Engineer: The target is an extracellular endo-alpha-(1->5)-L-arabinanase C-terminal domain-containing protein from Lewinellaceae.

Target sequence: MKIAKNLMIALLISAAFAACKKDDGPGVKSIEGVWVGKWGDGSDEPSYYYKLQVKKGGELVRWDEDGDVIATGTWSLDGINFEGSYTMNNGYSFSVKALFSDIAGELTGTWGEGDSYANGGTFDLKKQ

Starting nanobody, numbered sequentially: DVQLVESGGGLVHPGGSLRLSCAASGRTFRIFATGWFRQAPGKDREFVAAIKVFTGKTYYADSVQGRFTISRDNDKNSVYLQMNSLKPEDTAVYYCAASLYDASSFGEEYFQYWGRGTQVTVSS

Here is the predicted structure of the unmutated complex.
């Protein structure tokens, strides 16, 4: 019973993410594209190169500065609240949450290892 | 919060080989490149080789190209430097270093974490 309930909760969470992908309002279209900026470690000001491609259909791709894909994952947007997760080519995974400013073309938020949004640091991205 | 420990240094005759190892521990999930620098007595520390963690691309200083090979074992968070055809000019302290940058620039200012170094001596 407990195992079946936990499986149902996991399936509902996955379905919720898929449902969020189907919200095609103007903000969702505005967020799609290439975002470049910097990530920071802990409380340090963001200083390390960071590039995300936010794709239609909820796909998230991370690129290195050489132009190689180094991670793939998923994103969702709920109002101005952006969330994403992706897995690096070596199997490490990360999660991000950010505030989306359509007018400024900015994503400003936090990142973490695995399912955390908080044990890593901050980031700022600008739409290209 | 990242610690790097080098091993495998020693004394070898010209033309010989050595294999250096660098084991990383701590918050290694943030490391985008690992590499080797070296410093001979009286000289500035210089880049030797690097490997990008997530693509496996490798980079070498001209002075070691074709003689040295860098490789990575992701499961052990370890990087290796196979040094073949060693010359007296390769005598130096070799430092393992790790970068949070996902760029292909390998000046020492791009590396945030450093090992204590391991001595390599190439002598008759």
């Amino acid at each position: 019973m407990k195992i079946a309930k936990n499986l149902m909760i996991a399936l509902l969470i996955s379905a919720a993410f898929a449902a969020c992908k189907k919200d095609d309002g103007p903000g969702v279209k505005s967020i799609e594209g290439v975002w470049v900026g910097k990530w920071g470690d802990g409380s340090d000001e963001p200083s390390y190169y960071y590039k995300l491609q936010v794709k239609k259909g909820g796909e998230l791709v991370r690129w290195d500065e050489d132009g190689d894909v180094i991670a793939t994952g998923t994103w969702s947007l709920d109002g101005i609240n952006f969330e994403g997760s992706y897995t690096m080519n070596n199997g490490y995974s990360f999660s991000v949450k950010a505030l989306f400013s359509d007018i400024a073309g900015e994503l400003t938020g936090t990142w973490g290892e695995g399912d955390s949004y908080a044990n890593g640091g901050t980031f700022d991205l600008k739409k290209q | 919060d990242v610690q790097l420990v080098e091993s495998g240094g020693g004394l070898v005759h010209p033309g010989g080989s050595l294999r250096l190892s660098c084991a990383a521990s701590g918050r290694t999930f943030r490391i985008f490149a690992t590499g080797w620098f070296r410093q001979a007595p009286g000289k500035d520390r210089e880049f030797v080789a690097a490997i990008k963690v997530f693509t496996g691309k490798t980079y070498y200083a001209d002075s070691v190209q074709g003689r040295f090979t860098i490789s990575r074992d992701n499961d052990k968070n370890s990087v290796y430097l196979q040094m073949n055809s060693l010359k007296p000019e390769d005598t130096a302290v070799y430092y393992c270093a790790a970068s949070l940058y996902d760029a292909s620039s390998f000046g020492e200012e791009y590396f945030q974490y450093w090992g204590r170094g391991t001595q390599v001596t190439v002598s008759s």

Analyst: All structures and binding effects here are predictions, not experimental results.

Engineer: What does R30->G do in the nanobody's CDR1?

Analyst: Computed binding goes down. R30 forms a salt bridge with the target's D41 and rests against its W111, while glycine makes no lasting contact. The cost could come from lost charge, lost packing or a looser loop. The starting design remains the template.

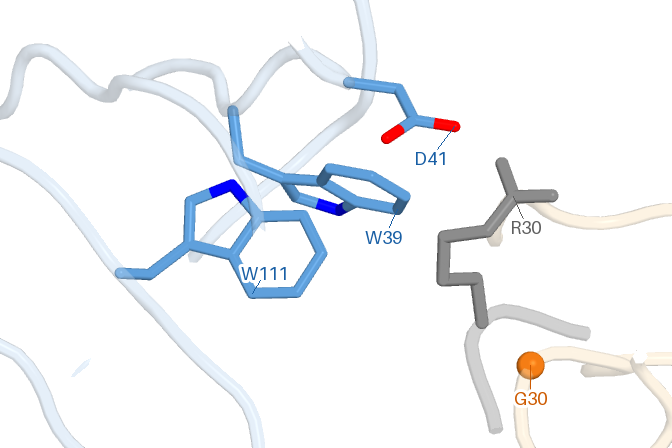
R30->G beside target W39, D41 and W111, with the old side chain gray, the new one orange and target residues blue. Dashes in these pictures mark polar contacts in a single prediction; a bond that most other predictions lack is treated as absent in the text.

Engineer: How about F32->W/K52->H/Y101->P, a swap in each CDR?

Analyst: Computed binding goes down sharply. In the template, F32 sits against target W39, R62, I70 and M88, K52 pairs with target D64 and D66, and Y101 lies on target Y48. The variant has no reliable docked position, so its contacts can't be read and no single swap can be blamed.

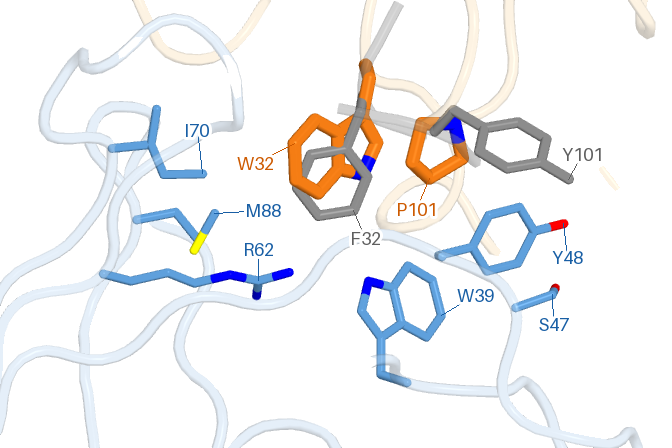
F32->W/Y101->P with target W39, Y48, R62, I70 and M88.

Engineer: And F29->Y/R30->G/Y101->M?

Analyst: Here computed binding goes down. Tyrosine keeps F29's contacts with target Y92, F94, W111 and E113, and methionine still meets target Y48. Glycine only grazes target W39. Since R30->G is costly alone, it is the likeliest cause.

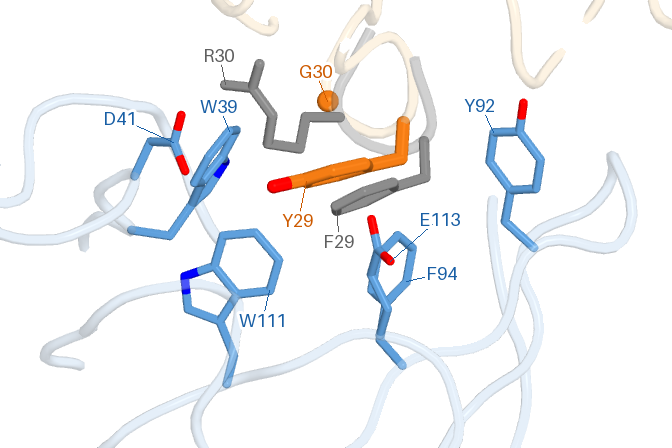
F29->Y/R30->G with target W39, D41, Y92, F94 and W111.

Engineer: What comes of F32->L/T55->S/S104->T?

Analyst: This round also sends computed binding down. Leucine only brushes target W39 and R62. In CDR2, serine loosens T55's packing on target D68, and in CDR3, threonine loses S104's hydrogen bond to target D66. All three sites loosen together, so their shares are unknown.

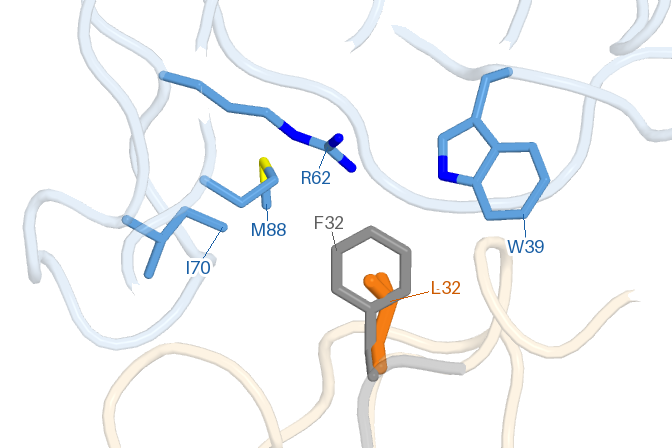
F32->L with target W39, R62, I70 and M88.

Engineer: What about K52->D by itself?

Analyst: Computed binding goes down. The lysine's salt bridges to target D64 and D66 give way to a negative charge near D64. Repulsion from this acidic loop is the probable reason, and K52 stays.

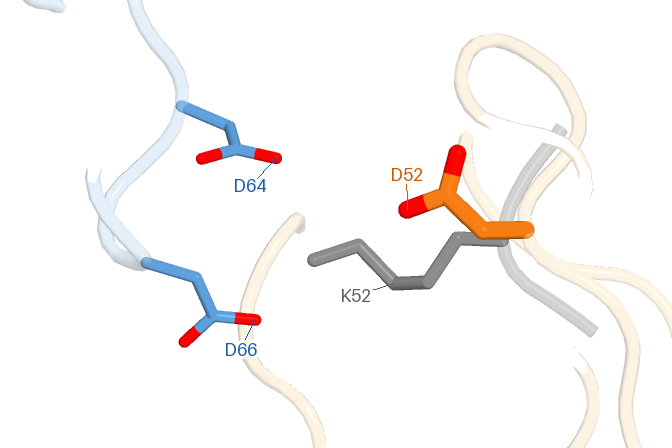
K52->D facing target D64 and D66.

Engineer: How does L100->V fare in CDR3?

Analyst: With valine, computed binding goes down. Leucine spans the target's W39 and Y48, but valine reaches only Y48, and the binder's R30 also slips off target W111. The shorter side chain seems to underfill this aromatic site.

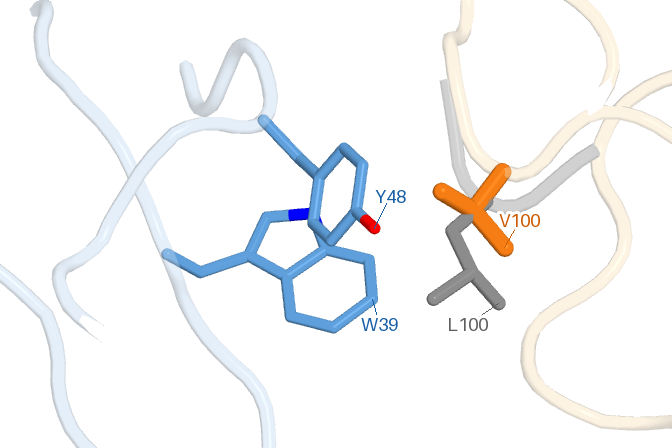
L100->V with target W39 and Y48.

Engineer: And S104->R?

Analyst: Computed binding stays about level. Serine's hydrogen bond to target D66 is replaced by packing on target E65, and the binder's K52 loses its bridge to D64. The arginine forms no salt bridge despite the nearby acids. The template keeps serine.

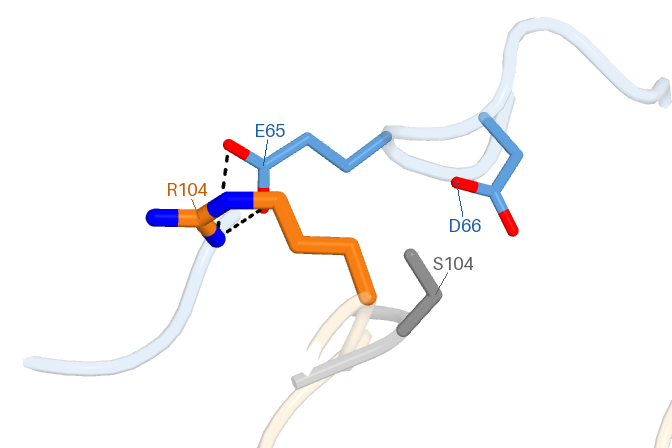
S104->R beside target E65 and D66.

Engineer: What happens with F32->T/T55->N/Y101->L?

Analyst: Computed binding goes down a long way. Asparagine gains hydrogen bonds to target D64 and D68, and leucine still covers target Y48, but threonine holds none of F32's contacts. Vacating that largely hydrophobic patch is a plausible cause, though the swap isn't tested alone.

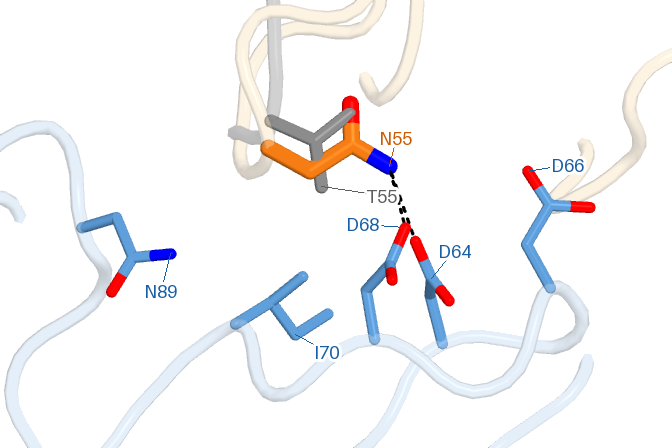
T55->N with target D64, D66, D68 and I70.

Engineer: What does D102->T do in CDR3?

Analyst: It leaves computed binding essentially unchanged. Threonine removes a like charge near target E65 and hydrogen-bonds to that residue, but gives up packing on target Y49. These effects may cancel, and D102 remains.

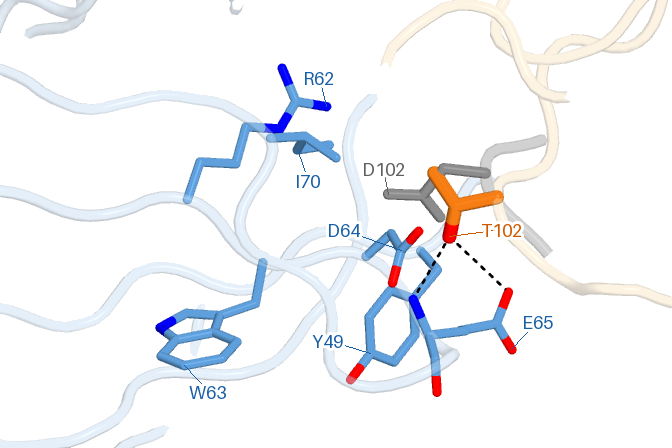
D102->T with target Y49, D64 and E65.

Engineer: How about F54->Y in CDR2?

Analyst: Computed binding goes up. Tyrosine preserves the packing on target I70, M88 and N90 and the backbone hydrogen bond to N89, and it also reaches target Y92. The hydroxyl makes no evident hydrogen bond, so broader packing is the likelier explanation. This becomes the template.

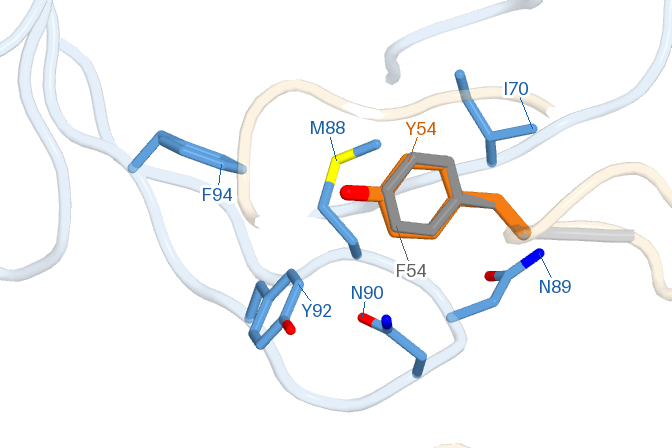
F54->Y with target I70, M88, N89, N90 and Y92.

Engineer: On that template, what about F32->H/G56->D/Q112->N?

Analyst: Together they make computed binding go up. Histidine touches target W39, R62 and I70 more lightly than phenylalanine, and position 56 in CDR2 has no stable contact either way. In CDR3, N112 hydrogen-bonds to target Y48, which glutamine only skims, and the binder's framework N74 gains packing and hydrogen bonds with target N90. Those new contacts may explain the gain, but no one swap can take the credit. All three are carried forward.

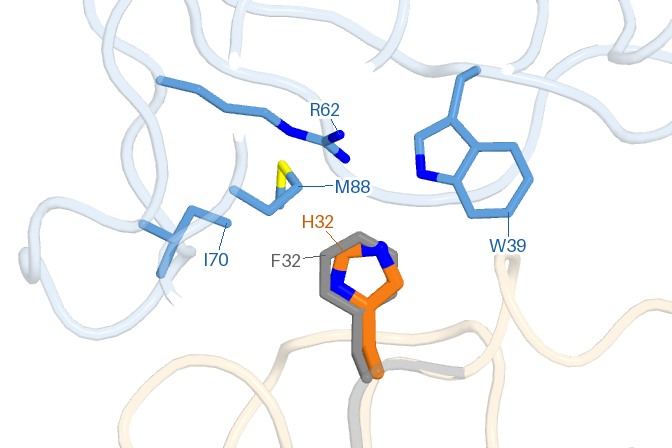
F32->H with target W39, R62, I70 and M88.

Engineer: And Y101->S?

Analyst: Computed binding hardly moves. Serine gives up most of the packing on target Y48, and the binder's K52 again loses its bridge to D64. Neither contact appears essential here. The template retains Y101.

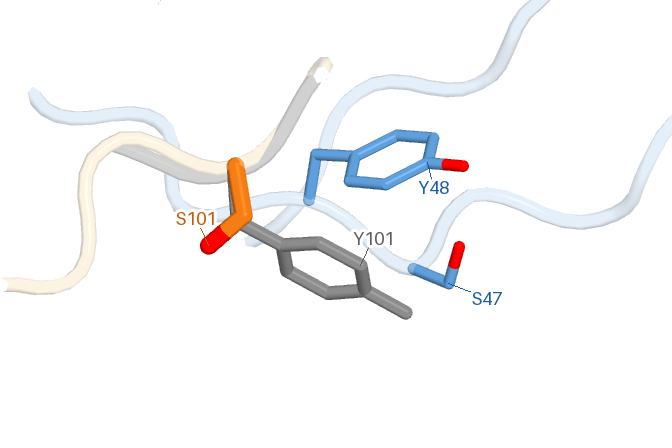
Y101->S beside target S47 and Y48.

Engineer: What does R30->I do?

Analyst: It makes computed binding go up. The salt bridge to target D41 disappears, but isoleucine still packs on D41 and W111 and adds W39. The binder's R27 and S104 also gain backbone-mediated hydrogen bonds, to target G120 and D66 respectively. Taken with the glycine result, this suggests the site needs nonpolar bulk against the tryptophans more than charge. I30 joins the template.

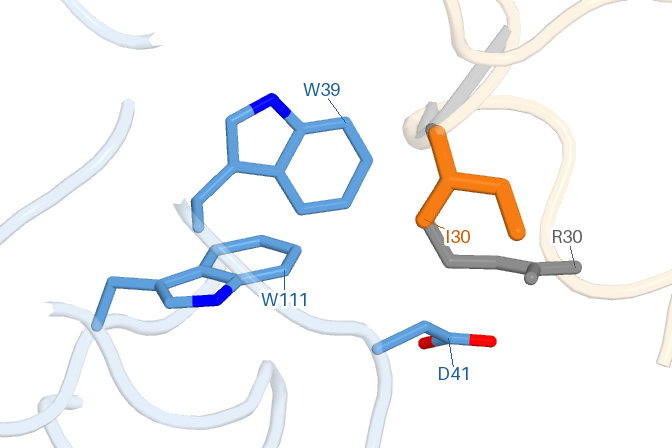
R30->I with target W39, D41 and W111.

Engineer: How does L100->Y fare?

Analyst: Computed binding goes down steeply. Tyrosine keeps contact with target W39 and Y48 and adds a hydrogen bond to D41, while the binder's D102 comes off target Y49. The contacts don't explain so large a drop. With valine also losing, the site may be closely fitted to leucine, which stays.

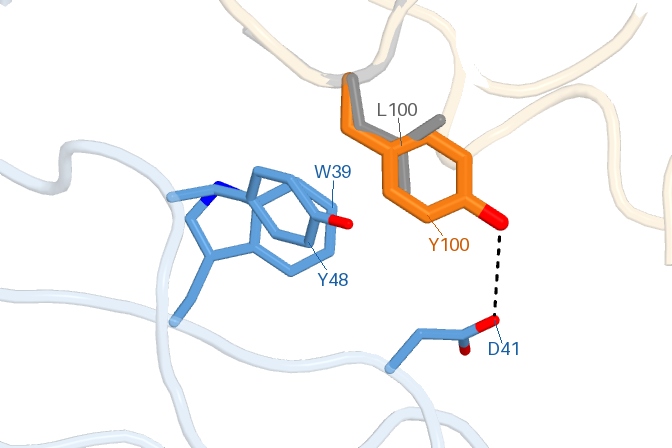
L100->Y with target W39, D41 and Y48.

Engineer: What about A103->S in CDR3?

Analyst: There is no real change in computed binding. Both small side chains rest on target E65, and the hydroxyl adds no hydrogen bond. Alanine stays.

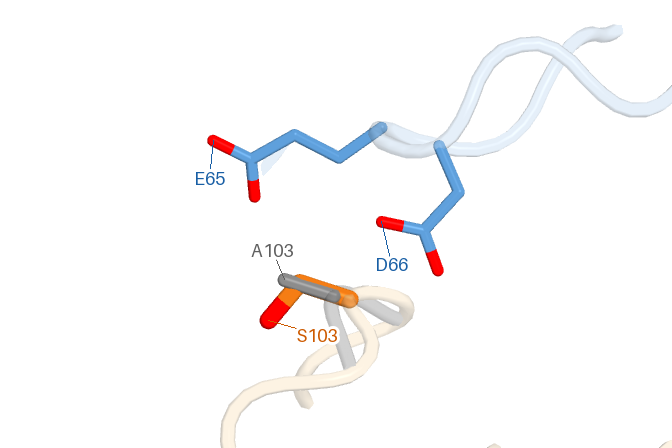
A103->S beside target E65 and D66.

Engineer: And I30->L?

Analyst: Computed binding holds steady. Leucine covers the same target residues, W39, D41 and W111, so the exact branching seems unimportant. The template keeps isoleucine.

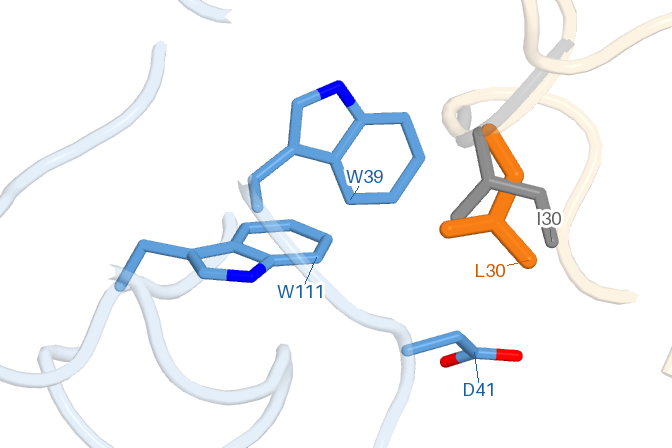
I30->L with target W39, D41 and W111.

Engineer: Which design is best overall?

Analyst: The one carrying R30->I/F32->H/F54->Y/G56->D/Q112->N. Its computed binding is far above the starting design's, and its interface is predicted with confidence.

Final sequence: DVQLVESGGGLVHPGGSLRLSCAASGRTFIIHATGWFRQAPGKDREFVAAIKVYTDKTYYADSVQGRFTISRDNDKNSVYLQMNSLKPEDTAVYYCAASLYDASSFGEEYFNYWGRGTQVTVSS

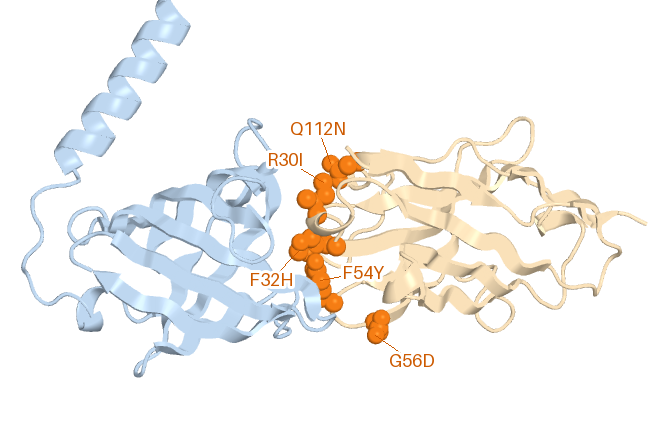
The final complex, with the target pale blue, the binder pale orange and side chains that differ from the start as orange spheres.

Engineer: What does this target want from a binder?

Analyst: The predictions favor well-fitted packing on its aromatic surface: isoleucine or leucine at binder position 30 against target W39 and W111, leucine at 100 against W39 and Y48, and tyrosine at 54 reaching Y92. The binder's F29 also lies on this surface, though it is never swapped alone.

Around that core, they favor lysine at 52 facing the target's acidic loop. The binder's R27 and K57 form further salt bridges, to target D41 and D68, and its N74, N77 and N112 hydrogen-bond to target N90, Y92 and Y48, but none is tested individually. Binder positions 101 to 104 tolerate the single swaps tried, without gain.

They disfavor glycine at 30, aspartate at 52, and valine or especially tyrosine at 100. Position 32 is unresolved, since histidine appears only in a winning combination and tryptophan, leucine and threonine only in losing ones. An added hydrogen bond alone doesn't ensure better predicted binding.